The target is TusB from Moorella, a member of a family of small sulfur-relay proteins involved in tRNA modification.

Target sequence: MLVLLTRSPFQRQDYRRNLQLAMTQPGSEVILIQDAVLALHKAPADYQEMVDQARVQGINFYALAADLEARGLDTKATYPGTRVIDYGEMVDLAVKHGKVL

Starting binder, an 87-residue miniprotein: MRRKLEELIDAFEGGTSDERLDELPESEEVAEVRRALRETLRSGRRSVRRGPPREMERAIRDFVRQVAEVQDSITELEIRAAERRHQ

This is the structural model for those sequences.
Amino acid sequence: MLVLLTRSPFQRQDYRRNLQLAMTQPGSEVILIQDAVLALHKAPADYQEMVDQARVQGINFYALAADLEARGLDTKATYPGTRVIDYGEMVDLAVKHGKVL
Amino acid sequence: MRRKLEELIDAFEGGTSDERLDELPESEEVAEVRRALRETLRSGRRSVRRGPPREMERAIRDFVRQVAEVQDSITELEIRAAERRHQ
């Protein structure tokens, strides 16, 4: 299952439900888009703990470069545990999973 | 880019949005979000068919934004439904 997170974890806590669902589905992956990419700059401790739990379970995290750039975040910086991708790579992930949450 | 947009639309159409909406109590708000989902898919497929090649990257960005709006709306309805059960 491919999970899209769209909102900053300071704005909404729907990441809790979405990450919990991802952790019940082996091979799930998560893409941060839109305001969710702001979590790579600053995030609540509870969000970071849940992300760390998901990574221990083998869930990969990605962030859309265009959304980072639009928000003034460096697309070439290293974001631990999260890979910066372009739209083409996002499409490849969507095709790989065939199901988007 | 045209093929990529088409593949993305197919992956979203095959996703969980319809199932999530089907699990919610019937309401005008659910019906409105279902219509928004259908229009998002229709708009994306129009861009695949008729969009100029130079605008395909913009069409992908627009589709992703519309998807995010649909998913946000579904999430809001799910939160409200869960709060009603708590009462």

The site includes a largely hydrophobic target helix carrying Tyr87, Met90, Val91 and Val95, the tail ending in Leu101, and a polar stretch from Thr6 to Asn18. The binder meets it with helices 1, 2 and 4. All structures here are models, so every effect on binding is a prediction rather than a measurement.

D72N+T75D is predicted to be harmless but brings no gain, so the starting binder remains the working design. Binder Asn72 trades a salt bridge to target Arg7 for packing against it and a hydrogen bond to Thr6. The new Asp75 keeps its contact with target Asp14, despite their shared charge.

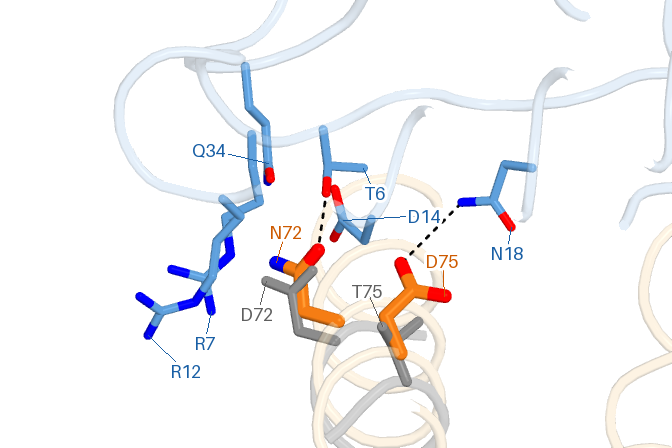
D72N+T75D near target Thr6, Arg7 and Asp14, with old side chains gray, new ones orange and target residues blue. Dashes in these pictures mark polar contacts in a single prediction; a bond that most other predictions lack is treated as absent in the text.

E7T+A11H+R65S underperforms in silico and is dropped. Binder Glu7 had rested on target Val95, while Ala11 only grazed the region around Ala94 and Arg65 brushed Gln34. The mutant has no reliable pose, so the cause cannot be traced.

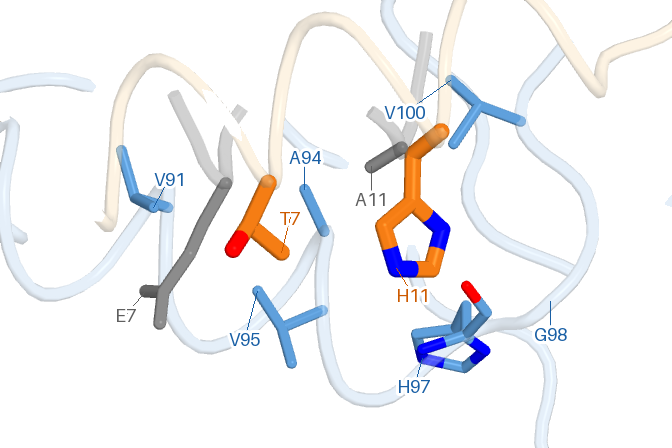
A11H and E7T beside target Ala94, Val95 and Gly98.

R20M+R61Q makes no appreciable difference in silico and is not kept. Binder Met20 removes a positive charge near target Arg17 but makes little contact of its own. Gln61 lies against target Tyr87 as the arginine did, suggesting that this contact does not require a charge.

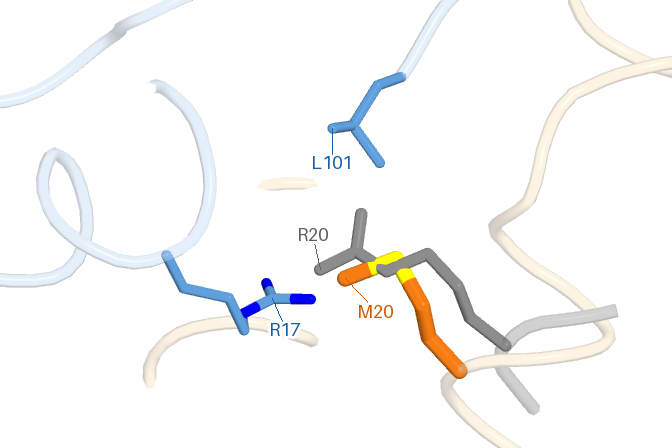
R20M with target Arg17 and Leu101.

V64Y+E78R is predicted to destabilize the complex and is set aside. No dependable pose emerges. A tyrosine may be too large where binder Val64 fits against target Tyr87 and Met90, and Arg78 replaces the salt-bridge partner of target Arg17 with a like charge. Either could be responsible.

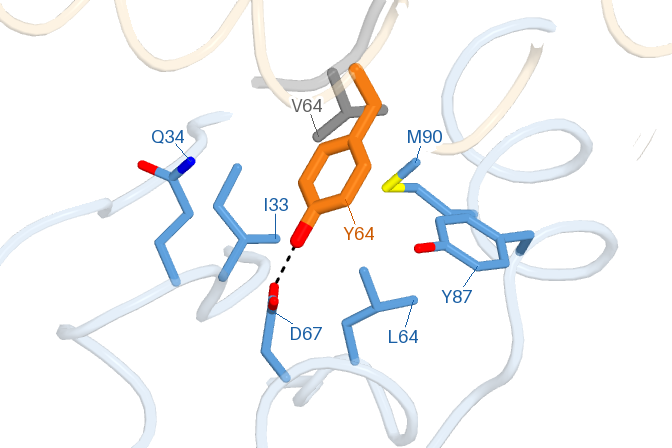
V64Y near target Tyr87 and Met90.

For E7R+E78Q the predicted effect is neutral, and the working design stands. Binder Arg7 covers target Val95 as glutamate did, probably through the hydrocarbon stretch both side chains share. Gln78 gives up the salt bridge to target Arg17 with no net cost to the pair.

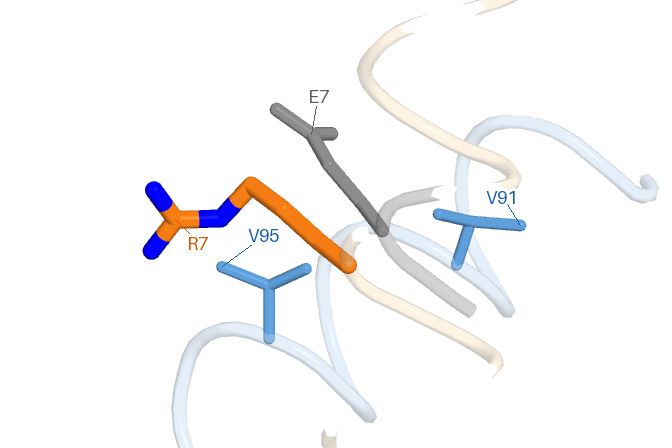
E7R beside target Val91 and Val95.

T16F+E19Q+Q71V is predicted to be helpful and becomes the working design. Binder Thr16 touched only target Leu101; Phe16 also reaches Lys99, and its backbone hydrogen-bonds to that of Val100. Neither Gln19 nor Val71 makes a lasting contact, so a closer fit to the target's tail is the likeliest explanation, though the mutations are not separated.

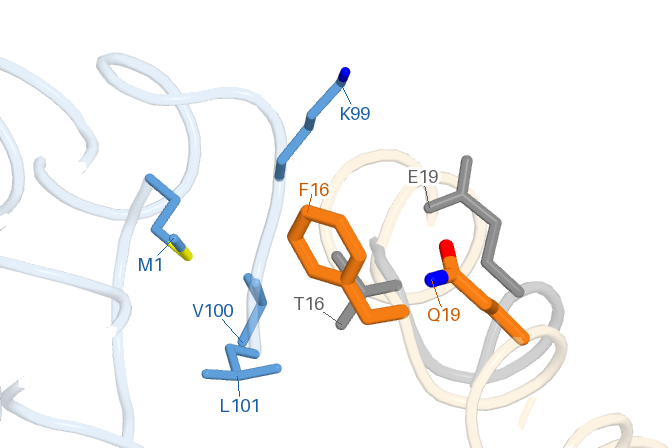
T16F and E19Q with target Lys99, Val100 and Leu101.

K4A+D72Y is predicted to be harmful and is discarded. Binder Ala4 still touches target Val91 but loses the salt bridge to Asp92. Tyr72 spreads over target Arg7, Arg12 and Asp14 and hydrogen-bonds to Arg12, while giving up the aspartate's salt bridges and its bond to Thr6. The added packing, and new contacts from binder Glu69 and Thr75, apparently do not compensate.

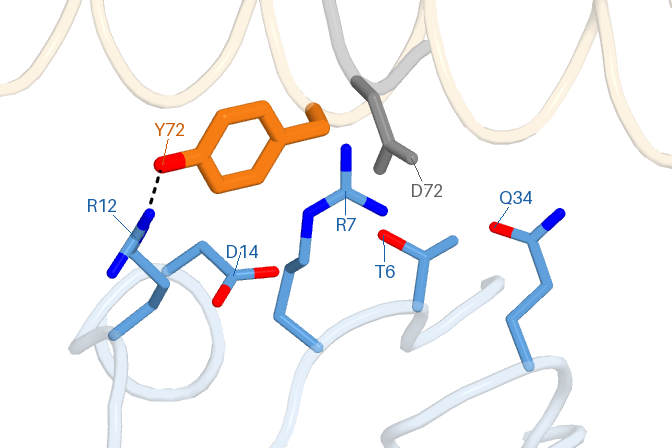
D72Y among target Thr6, Arg7, Arg12 and Asp14.

A11I+V71K outperforms the working design in silico and replaces it. Binder Ile11 packs on target Ala94 and Val95, a hydrophobic match, where alanine met Ala94 and Gly98. Lys71 reaches the target as valine did not, lying along Leu4 and Leu101 and hydrogen-bonding to the Leu4 backbone. Binder Phe12 also gains contact with target Val100, although Phe16 loses its backbone bond.

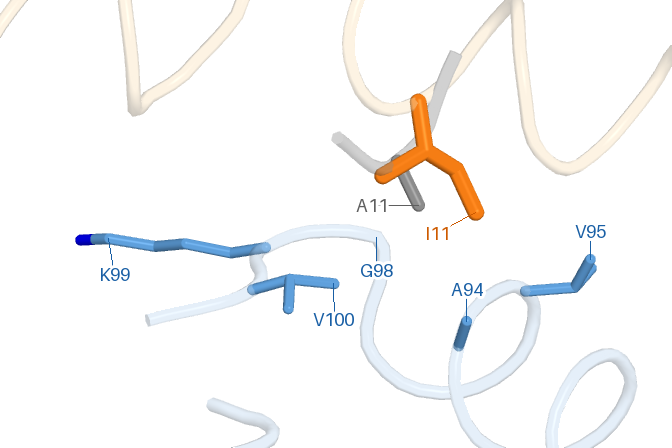
A11I beside target Ala94, Val95 and Gly98.

R61I+E78L is predicted to destabilize the complex severely and is not kept. Binder Ile61 still meets target Tyr87, but Leu78 hardly reaches Arg17, and binder Leu8 and Phe16 lose contact with target Val91 and Leu101. Since glutamine was tolerated at both mutated positions, lost charge alone seems insufficient; branched hydrophobic side chains may seat the binder less well.

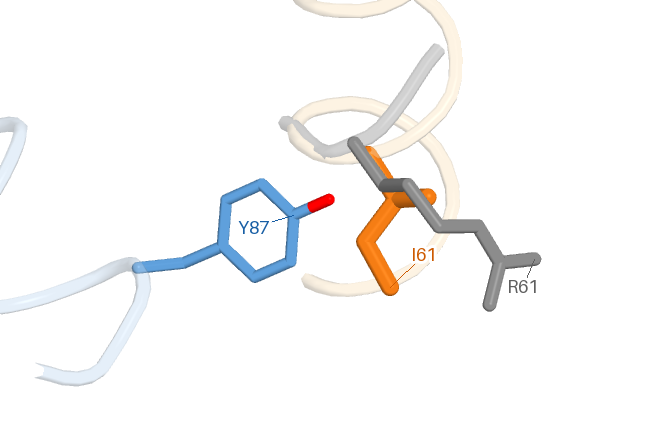
R61I against target Tyr87.

E7V+A68R underperforms by a wide margin in silico and is dropped, with no trustworthy pose. Binder Ala68 sits just short of target Thr6, Ile33 and Gln34, where an arginine may not fit. Valine at binder position 7 might also cover target Val95 poorly.

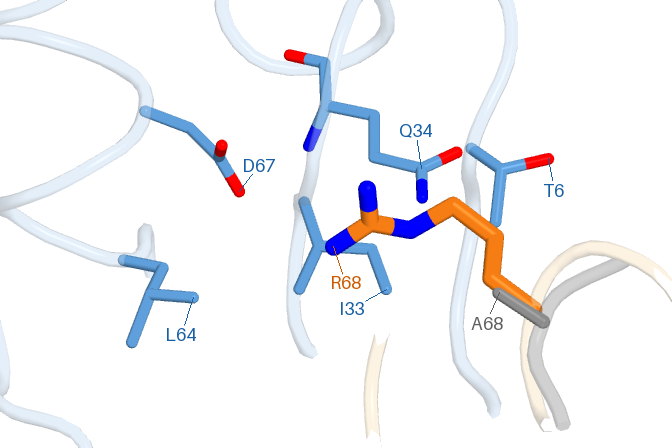
A68R overlaid on the working design's pose, near target Thr6, Ile33 and Gln34.

E55R+K71Q is predicted to be harmful, so the working design is unchanged. Binder position 55 makes no sustained contact in either form, whereas Gln71 loses the lysine's packing on target Leu4 and Leu101 and its hydrogen bond to the Leu4 backbone. This points to the lysine's reach and terminal amine as useful features.

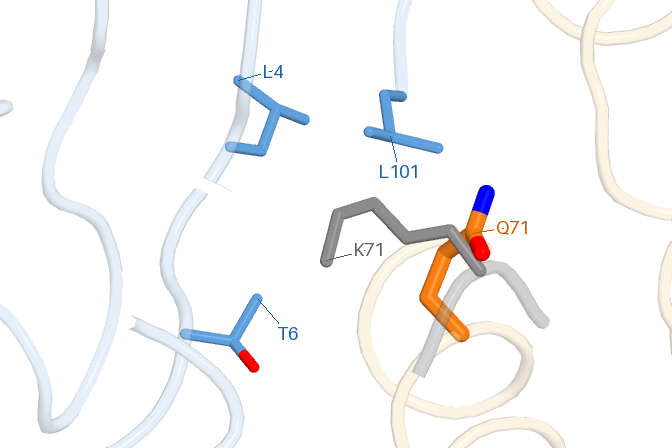
K71Q with target Leu4, Thr6 and Leu101.

D72W+T75H+E78Y is predicted to be very harmful and is discarded. Binder Trp72 lies across target Arg7, Arg12 and Asp14, and His75 touches Asp14, but the bond to Thr6 and the salt bridges to Arg7 and Arg17 disappear. Binder Phe16 also leaves the target's tail. Bulky rings appear to be poor substitutes for polar pairing on this charged surface.

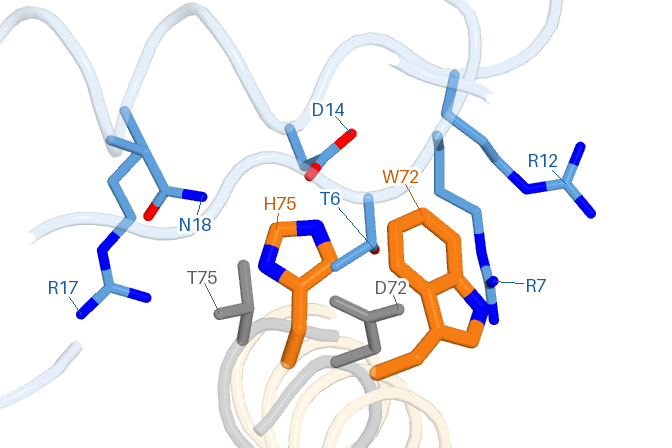
D72W and T75H near target Arg7, Arg12, Asp14 and Arg17.

With K4Y+K71S the complex is predicted to be much less stable, and the mutant is set aside. Its pose is uncertain, but it removes the binder lysine that pairs with target Asp92 and the one that bonds to the Leu4 backbone. Neither replacement is likely to reproduce those contacts.

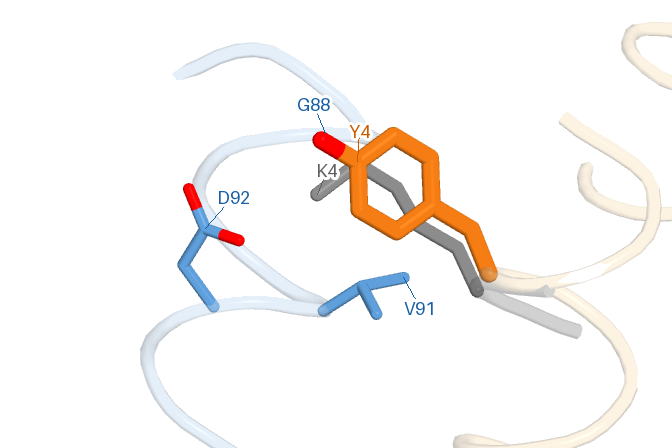
K4Y beside target Gly88, Val91 and Asp92.

E7M+R61W underperforms badly in silico and is dropped. The old binder side chains lay on target Val95 and Tyr87, and no convincing pose forms with the new ones. Tryptophan may crowd Tyr87, but methionine's share is unknown; a hydrophobic neighbor evidently does not guarantee that a greasier side chain helps.

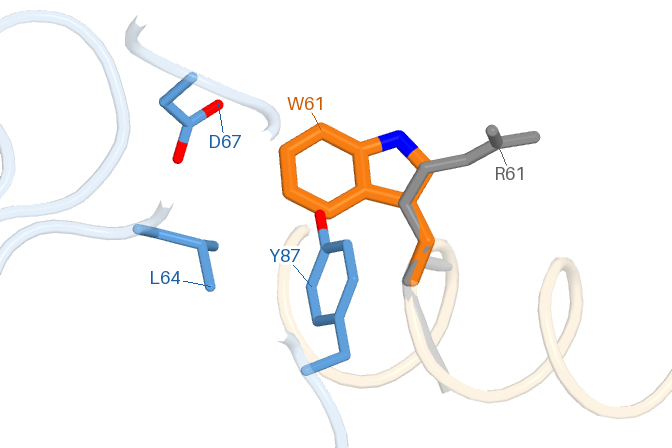
R61W overlaid on the working design's pose, near target Leu64, Asp67 and Tyr87.

E7Q+A82E is predicted to stabilize the complex and becomes the working design. Binder Gln7 preserves the contact with target Val95. Glu82 forms a salt bridge to target Arg17 from a position where alanine made no steady contact. That charge pair is the likelier source of the gain, which comes even as binder Leu8 slips off target Val91.

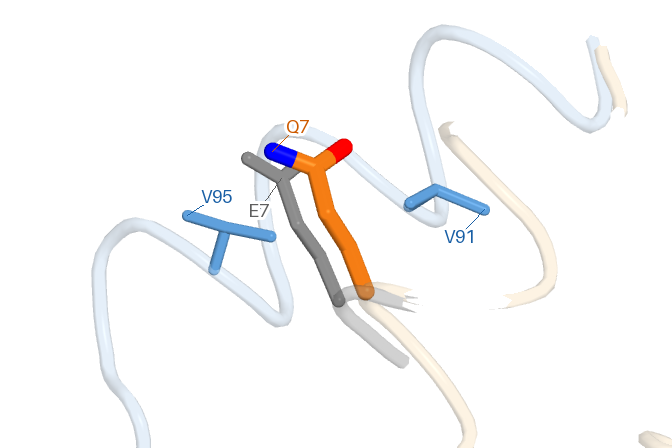
E7Q beside target Val91 and Val95.

S17Y+E76D outperforms the working design in silico and is carried forward. Neither old side chain was holding the target at this stage. Binder Tyr17 now lays its ring on target Leu101, and Asp76 forms a salt bridge with Arg7. Binder Leu8 returns to target Val91, while Arg65 and Ala68 settle onto Gln34 and Thr6, so the benefit may be spread across the interface.

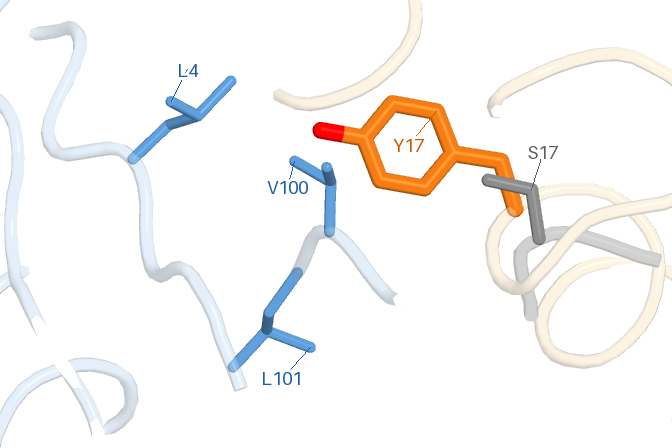
S17Y with target Leu4, Val100 and Leu101.

F16E+A31R+D72N is predicted to be harmless, though no improvement, and is not adopted. Binder Glu16 packs along target Lys99, Val100 and Leu101, suggesting that reach matters more here than an aromatic ring. Asn72 loses the salt bridge but keeps the bond to target Thr6, contacts Arg7 and removes a like charge near Asp14. Binder Arg31 makes no lasting contact.

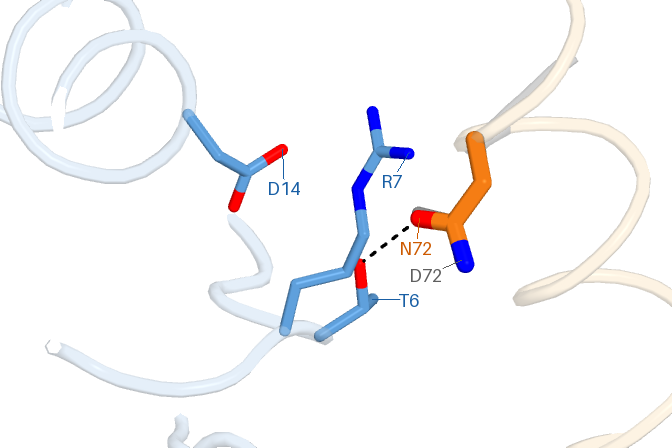
D72N among target Thr6, Arg7 and Asp14.

K4D+L8D+R61T is predicted to be strongly harmful and is discarded. No reliable pose remains to explain why. Plausibly, binder Asp4 repels target Asp92, Asp8 puts a charge against hydrophobic Val91, and Thr61 covers Tyr87 less well than arginine.

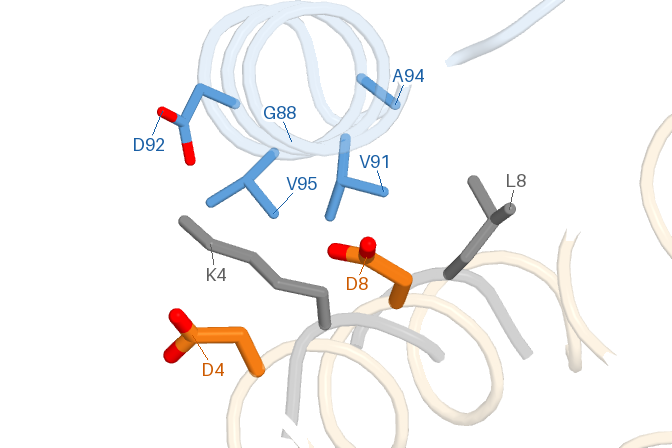
L8D and K4D overlaid on the working design's pose, near target Val91 and Asp92.

The best design is the one reached with S17Y+E76D, which differs from the start by E7Q+A11I+T16F+S17Y+E19Q+Q71K+E76D+A82E. It far outperforms the starting binder in silico, and its interface is modeled with confidence.

Final sequence: MRRKLEQLIDIFEGGFYDQRLDELPESEEVAEVRRALRETLRSGRRSVRRGPPREMERAIRDFVRQVAEVKDSITDLEIRAEERRHQ

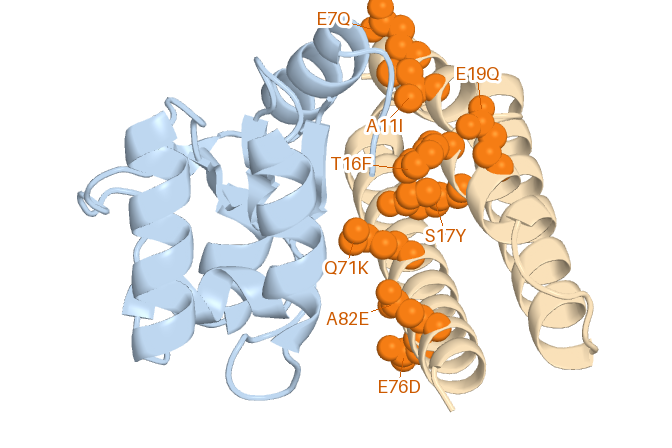
The final complex, with the target pale blue, the binder pale orange and side chains that differ from the start as orange spheres.

Against the target's hydrophobic helix, the predictions favor compact nonpolar binder residues: Leu8 on Val91, Ile11 on Ala94 and Val95, and Ile60 and Val64 on Tyr87. Long polar side chains suit binder positions 7 and 61, and Lys4 supplies a partner for target Asp92. Along the target's tail, they favor side chains with reach, such as binder Phe12, Phe16 and Tyr17, together with Lys71, which in the final model hydrogen-bonds to target Asn18 and the backbones of Leu4 and Leu101.

On the polar stretch, the predictions favor aspartate or asparagine at binder position 72 beside target Thr6, Asp76 facing Arg7, and Glu78 and Glu82 facing Arg17, with glutamine tolerated at 78. They disfavor mutants that put aromatic rings at binder positions 72 or 78, enlarge 64 or 68, make 61 hydrophobic, place acids at 4 and 8, or give up either Lys4 or Lys71. Every mutation was tested in combination, so these preferences remain inferences.